Side-chain changes in a nanobody against a DUF6894 domain protein

The target was a DUF6894 domain-containing protein from Methylobacteriaceae.

Target sequence: MPRYFFDVEDGVRTVDEVGTELEGPQAAALEAIKTMLEIGRFEAVIKNERRLNVLVRNEQGSPIYRTEMLIGAIWFIDEGHGAGSNL

Starting nanobody, numbered sequentially along the chain: QVQLQESGGGLVQAGGSLRLSCAASGRILPAYSLGWFRQAPGKEREFVAAVLVASGRTYNADSVKGRFTISRDNAKNTVSLQMNSLKPEDTAVYYCAANDYFSNEPSEYTYWGQGTQVTVSS

Folding the sequences together gives this model.
């Protein structure tokens, strides 16, 4: 089976040097989405913005698929900050 | 379907080191977590460390941070736990485990090895 590599970026870049054998590029794309969502779930933090992407590379090192999530968040209350920008 | 087999357990003096290995076979998917749990006599199974397959990101229980390092071998289908500065309270049966998502809860893991005994003498 072909081997695919799943690089993760969310402010920290993690290069996959091991890879995973999968039946083809659609299986690799699905695993990239699952991986992105699982990292997002487990490493959820309270921040105004979170960006997370997964890049799939084939055995030749060529990108074949990229999936990305962007979380934007705002507070409707003052969660402990004083008078912020009054200027 | 995933099969897991631990090795490397044994008796070691306090302050010593030990390396556990887990041979994994079957379909190990990128979203899976591979990890180690342990169970001391009379206690429940507790999380030790895990690695996410695709990202290589690792997580450690607070009690072992700075002493234990989990890694996945690039050339083999093996997950290893390097255990340094061992203490008597680290004495337990250590289990390799796998799941199709990360959790630090043993009840959520689908695949388990048979366990390997680690005994740390004072």
């Amino acid at each position: 089976m072909p081997r695919y590599f799943f690089d993760v970026e969310d402010g920290v870049r993690t290069v996959d040097e091991v890879g995973t054998e999968l039946e083809g590029p659609q299986a690799a794309a699905l695993e990239a989405i699952k991986t992105m969502l699982e990292i997002g779930r487990f490493e959820a933090v309270i921040k105004n913005e979170r960006r997370l992407n997964v890049l799939v590379r084939n055995e030749q090192g060529s990108p074949i698929y990229r999936t990305e999530m962007l979380i934007g968040a705002i507070w409707f209350i003052d969660e402990g900050h004083g008078a912020g920008s009054n200027l | 379907q995933v099969q897991l087999q631990e090795s490397g357990g044994g008796l070691v003096q306090a302050g010593g080191s030990l390396r556990l290995s887990c041979a994994a076979s079957g379909r190990i998917l990128p979203a899976y977590s591979l990890g180690w749990f342990r169970q001391a006599p009379g206690k429940e199974r507790e999380f030790v460390a895990a690695v996410l397959v695709a990202s290589g990101r690792t997580y450690n229980a607070d009690s072992v941070k700075g002493r234990f390092t989990i890694s996945r071998d690039n050339a083999k289908n093996t997950v290893s736990l390097q255990m340094n500065s061992l203490k008597p309270e680290d004495t337990a049966v250590y289990y390799c485990a796998a799941n199709d998502y990360f959790s630090n809860e043993p009840s959520e893991y689908t695949y388990w090895g048979q366990g390997t005994q680690v005994t740390v003498s004072s």

All structures and binding outcomes here came from computed predictions of the interface, not from measurements.

1. Y59I/F102P was expected to be a weaker binder than the starting sequence, which remained the parent. In CDR2, Tyr59 had rested against target Phe42 and Glu43 and hydrogen bonded to the latter. In CDR3, Phe102 had contacted target Phe42 and made a backbone hydrogen bond to Arg41. The candidate could not be placed reliably on the target. Isoleucine lacks a hydroxyl and proline constrains the backbone, so either change could have been responsible.

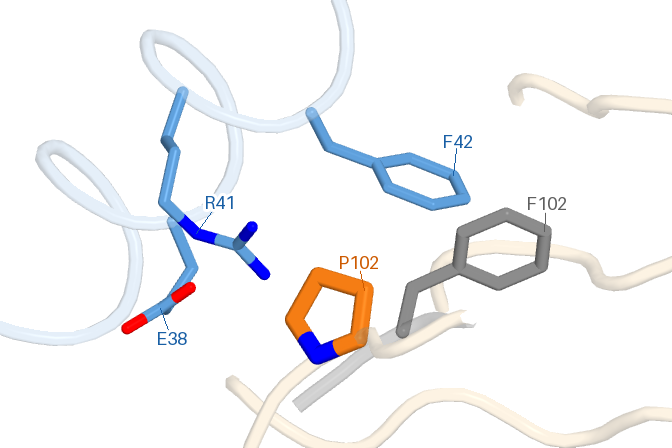
F102P near target Glu38, Arg41 and Phe42, with the old side chain gray, the new one orange and target residues blue. Throughout, dashed lines are the polar contacts of just the one model drawn; the text counts only contacts that most of the models share.

2. Y59G ranked about level with the parent sequence and was not kept. Glycine gave up the hydrogen bond to target Glu43 and only grazed Phe42, while the binder's Leu52 moved against that ring. This new contact may have compensated. Tyr59 was evidently dispensable here, despite its convincing interactions.

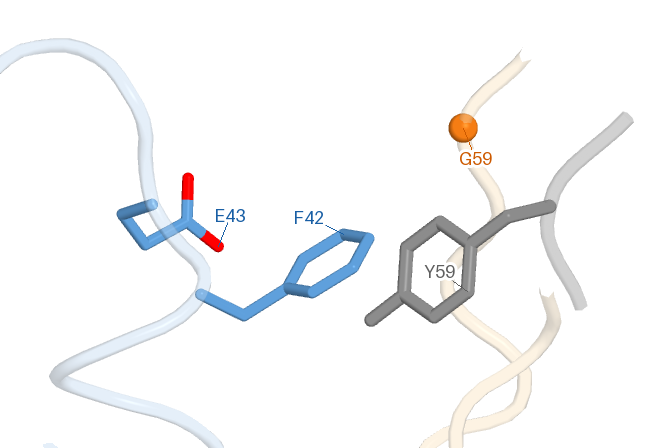
Y59G beside target Phe42 and Glu43.

3. Y101K was expected neither to help nor to hurt, and the parent sequence stayed. Both tyrosine and lysine at this CDR3 position lay against target Glu38. Although lysine offered the opposite charge, no salt bridge appeared, suggesting that its hydrocarbon stem simply stood in for the ring.

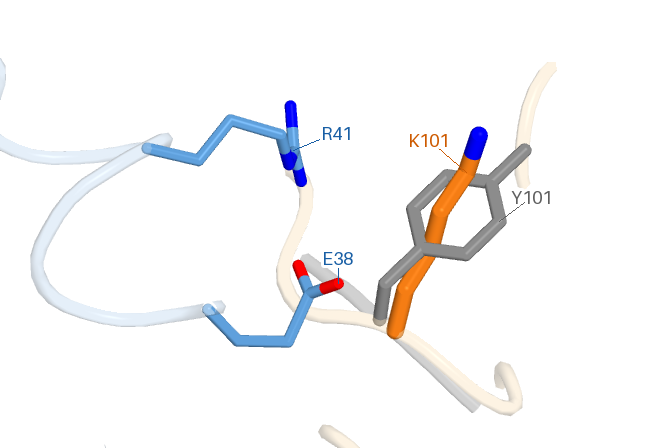
Y101K with target Glu38 and Arg41.

4. D100K ranked worse than the parent sequence and was discarded. Asp100 in CDR3 had made no lasting contact with the target, yet with lysine there the complex had no dependable predicted arrangement. The contacts did not explain this, though reversing a charge might have disturbed the loop.

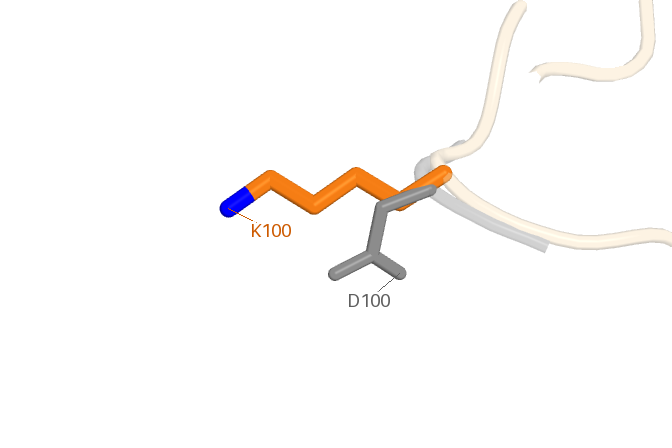
D100K, with no target residue close enough to be drawn.

5. F102I was expected to be a stronger binder and became the parent sequence. Isoleucine in CDR3 preserved the backbone hydrogen bond to target Arg41 and the contact with Phe42, and also reached Glu38 and Ile39. Elsewhere, the binder's Ser55 met target Thr14. A compact, branched side chain probably fitted among these helical residues better than a flat ring.

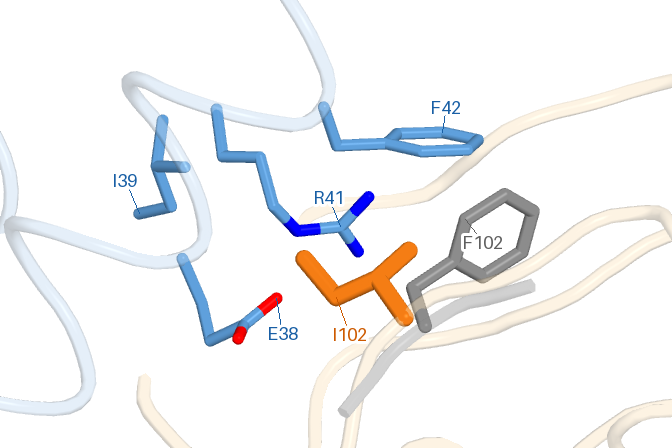
F102I among target Glu38, Ile39, Arg41 and Phe42.

6. S103R was expected to hurt and was dropped. Ser103 in CDR3 had brushed target Phe42, whereas arginine found no steady partner and the binder shifted. Its Ala31 gained a backbone hydrogen bond to target Glu31, and its Tyr101 met target Lys34. However, binder residues Ser55, Arg72 and Ile102 lost their contacts with target Thr14, Val18 and Glu38, respectively. The losses apparently outweighed the gains.

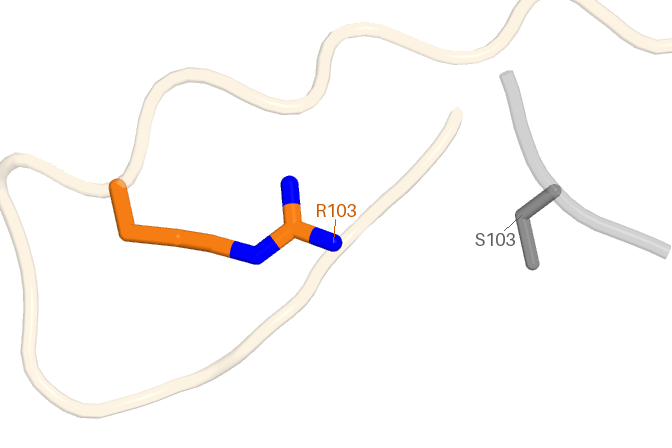
S103R, with the old binder laid onto the new pose and no target residue near enough to show.

7. A54E/N104S ranked far worse, leaving the parent sequence unchanged. Ala54 in CDR2 had sat against target Phe6 and Thr35, and Asn104 in CDR3 against target Phe42. No credible binding arrangement emerged for the candidate. Burying a carboxylate beside a phenylalanine ring could have been costly, but the change at 104 could not be cleared of blame.

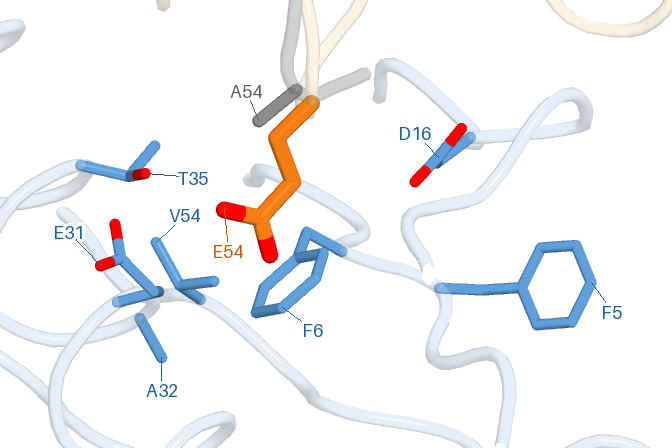
A54E laid onto the parent's pose, near target Phe6, Glu31, Ala32, Thr35 and Val54.

8. L29V/N104D left the ranking essentially unchanged and was not adopted. In CDR1, Leu29 had grazed target Leu22 and Glu31, and valine just as lightly touched Thr20 and Glu31. Aspartate at 104 maintained asparagine's contact with target Phe42. The binder's Pro30 gained a contact with target Leu22, and its Arg57 formed hydrogen bonds to target Thr14 and the Val12 backbone. These additions brought no net predicted benefit.

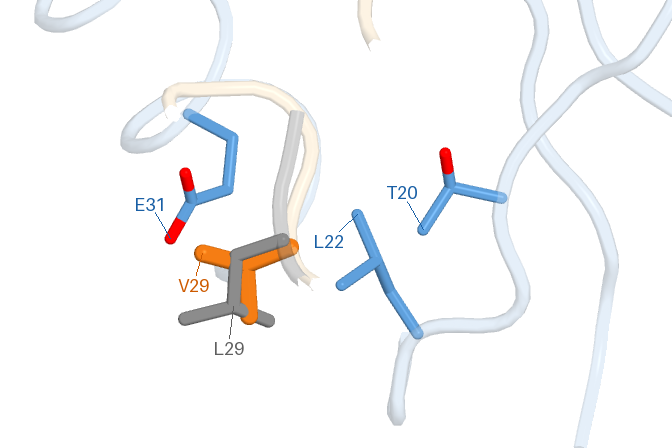
L29V near target Thr20, Leu22 and Glu31.

9. A54I was expected to be a much stronger binder, and it became the parent sequence, carrying Ile102 along. Isoleucine in CDR2 retained alanine's contacts with target Phe6 and Thr35 and extended to Thr20 and Glu31. The binder's Ser55 moved from target Val8 and Thr14 to Phe6, which the binder's Pro30 left, and Ile102 gained a backbone hydrogen bond to target Glu38. The larger nonpolar side chain probably filled space between the target's strand and helix that alanine had left empty.

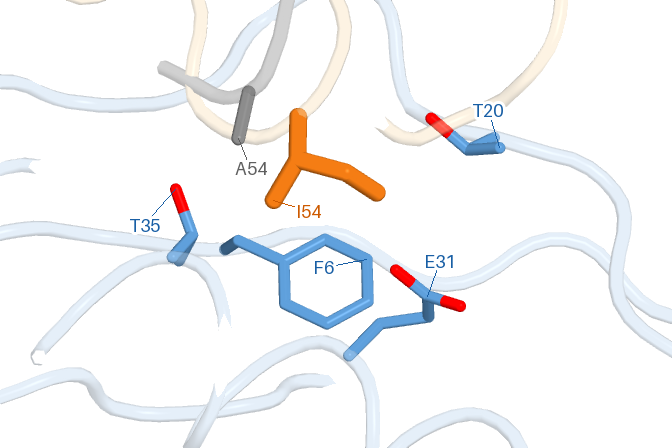
A54I among target Phe6, Thr20, Glu31 and Thr35.

10. L52F/I102F ranked worse and was rejected. Leu52 in CDR2 had contacted target Ile39, and phenylalanine added Glu38. The binder's Tyr32 also gained contact and a hydrogen bond with target Lys34. However, restoring Phe102 removed that position's packing and backbone hydrogen bond with target Glu38, and the binder's Ser55 left target Phe6. The reversal of an earlier gain could have accounted for the decline, so the effect of Phe52 remained uncertain.

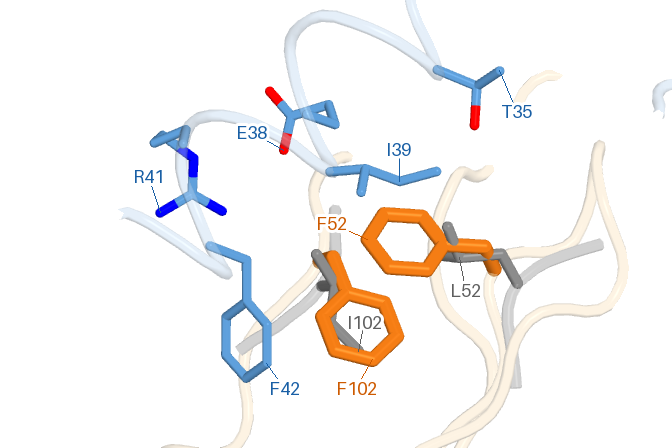
L52F/I102F with target Thr35, Glu38, Ile39, Arg41 and Phe42.

11. L52Y was expected to hurt severely, so the parent sequence kept its leucine. That side chain had nestled against target Ile39, while the tyrosine candidate had no trustworthy placement. Since a complex had still been modelled with phenylalanine here, the added hydroxyl may have been hard to accommodate, although those candidates also differed at 102.

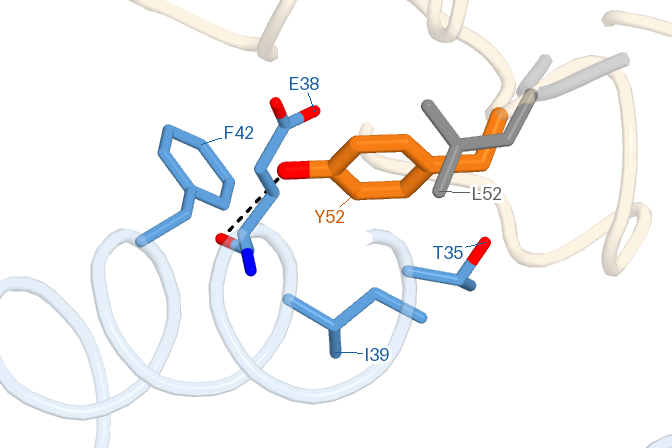
L52Y near target Thr35, Glu38, Ile39 and Phe42.

12. Y59R ranked far worse than the parent sequence and was set aside. Tyr59 had lain against target Phe42 and hydrogen bonded to Glu43. Arginine might have paired with that glutamate, but the prediction no longer settled on a binding arrangement. Because glycine had been tolerated in an earlier parent, the likelier problem was the added long, positive side chain, close to the binder's own Arg57.

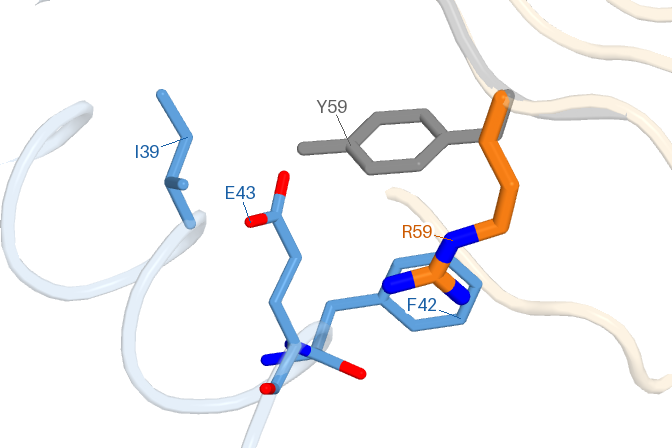
Y59R laid onto the parent's pose, beside target Ile39, Phe42 and Glu43.

13. I28T was expected to be a weaker binder and was not retained. Neither side chain at this CDR1 position touched the target consistently. The binder's Arg72 gained a salt bridge to target Asp16, while its Ser55 lost contact with target Phe6. Any effect was presumably indirect, perhaps through the shape of the loop.

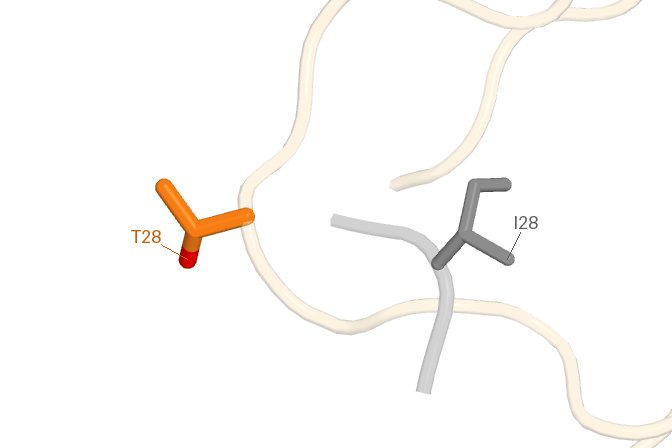
I28T, with the old binder laid onto the new pose and no target residue within drawing range.

14. L29E/Y32V ranked much the same as the parent sequence, which stayed in place. Both changes were in CDR1, where position 29 lacked a steady target contact before and after. Valine at 32 reached target Glu38, which tyrosine had not, while the binder's Arg57 stopped resting against target Thr14. Position 29 probably accepted a charge because it lay at the margin of the interface.

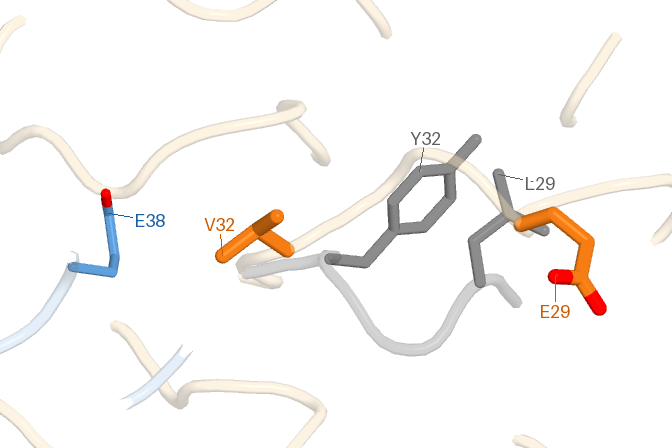
L29E/Y32V, with target Glu38 drawn.

15. S55R was expected to be a far weaker binder and was abandoned. Ser55 in CDR2 had fitted against target Phe6, and with arginine the binder could not be positioned with confidence. Nearby acidic residues, including target Asp7, Glu9 and Asp16, did not rescue it. The site may have been too tight for so long a side chain.

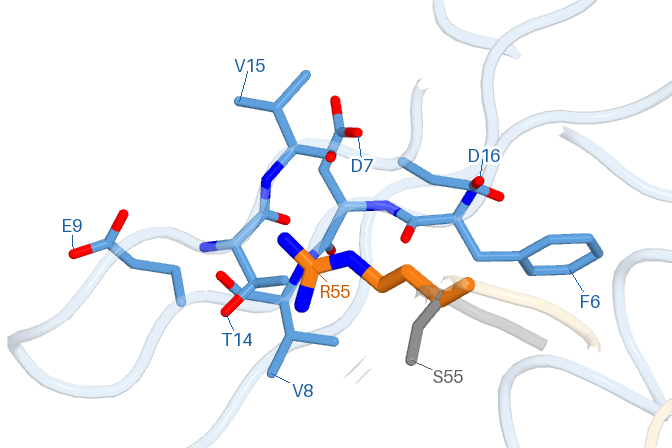
S55R laid onto the parent's pose, near target Phe6, Asp7, Val8, Glu9, Thr14 and Asp16.

16. V53A ranked worse, and the parent sequence was kept. Val53 in CDR2 had only skimmed target Thr20, and alanine lost even that. Binder residues Ser55 and Arg57 lost packing against target Phe6 and Thr14, respectively. In exchange, the binder's Ser33 hydrogen bonded to target Glu38, its Leu52 met the same residue, and its Phe47 reached target Phe42. Valine may have mattered mainly by supporting the loop.

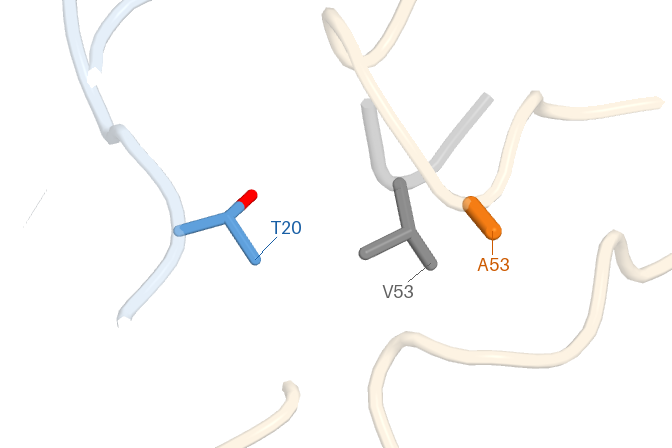
V53A beside target Thr20.

17. S55H/R57K was expected to hurt badly and was not carried forward. Besides replacing Ser55 against target Phe6, it altered a well-connected CDR2 residue. Arg57 had formed salt bridges with target Asp10 and Glu43, hydrogen bonded to Thr14 and lain against Val8 and Thr14, despite the like charge of target Arg50 nearby. The candidate yielded no reliable complex. Lysine keeps the charge but cannot spread hydrogen bonds as arginine does, and histidine may have crowded position 55; the two effects were not separated.

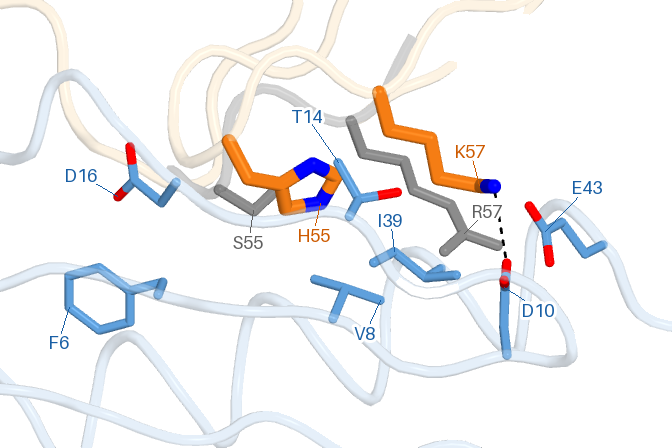
S55H/R57K with target Phe6, Val8, Asp10, Thr14 and Glu43.

18. I54M/S55D ranked better and became the parent sequence. Methionine in CDR2 held on to target Phe6 and Thr35, trading Thr20 and Glu31 for the nonpolar Val8 and Val54. Aspartate lay against target Val8 and Thr14, where serine had touched Phe6. As the binder shifted, its Arg27 met target Met1 and hydrogen bonded to the Glu21 backbone, and its Pro30 returned to target Phe6. The binder's Arg57 lost packing against target Thr14, and Ile102 lost its backbone hydrogen bond to target Glu38. Flexible methionine may have reached further into the hydrophobic patch, but neither change was tried alone.

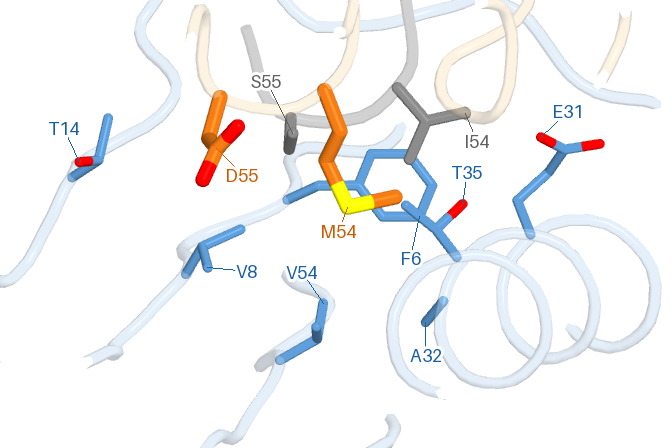
I54M/S55D among target Phe6, Val8, Thr14, Thr35 and Val54.

The best design overall carried A54M/S55D/F102I relative to the start. It ranked far better than the starting nanobody, and its interface was predicted with confidence.

Final sequence: QVQLQESGGGLVQAGGSLRLSCAASGRILPAYSLGWFRQAPGKEREFVAAVLVMDGRTYNADSVKGRFTISRDNAKNTVSLQMNSLKPEDTAVYYCAANDYISNEPSEYTYWGQGTQVTVSS

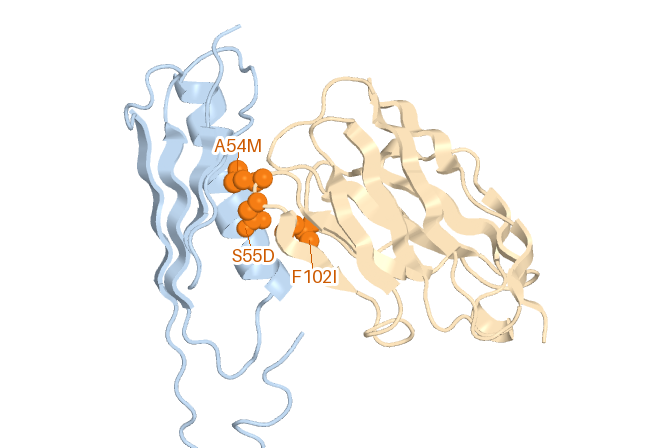
The whole final complex, with the target pale blue, the binder pale orange and the side chains that differ from the start as orange spheres.

The predictions favored well-fitted nonpolar side chains at two main sites. Binder position 54 needed a sizeable one, isoleucine or methionine, against target Phe6 and Thr35. Position 102 did better with isoleucine than phenylalanine against target Glu38, Ile39 and Phe42, with its backbone bonded to Arg41. Leucine at binder position 52 suited target Ile39, and a short side chain at 55 suited the area around target Phe6, Val8 and Thr14. The binder's Arg57 appeared worth preserving for its salt bridges to target Asp10 and Glu43, although it was never changed alone. Binder positions 29 and 101 were more permissive.

The predictions disfavored tyrosine at binder position 52, arginine at 55, 59 or 103, and lysine at 100, so the target's many acidic residues were no reason to add positive charge. They also discouraged shrinking the binder's Ile28 or Val53, even though these had little or no direct contact with the target.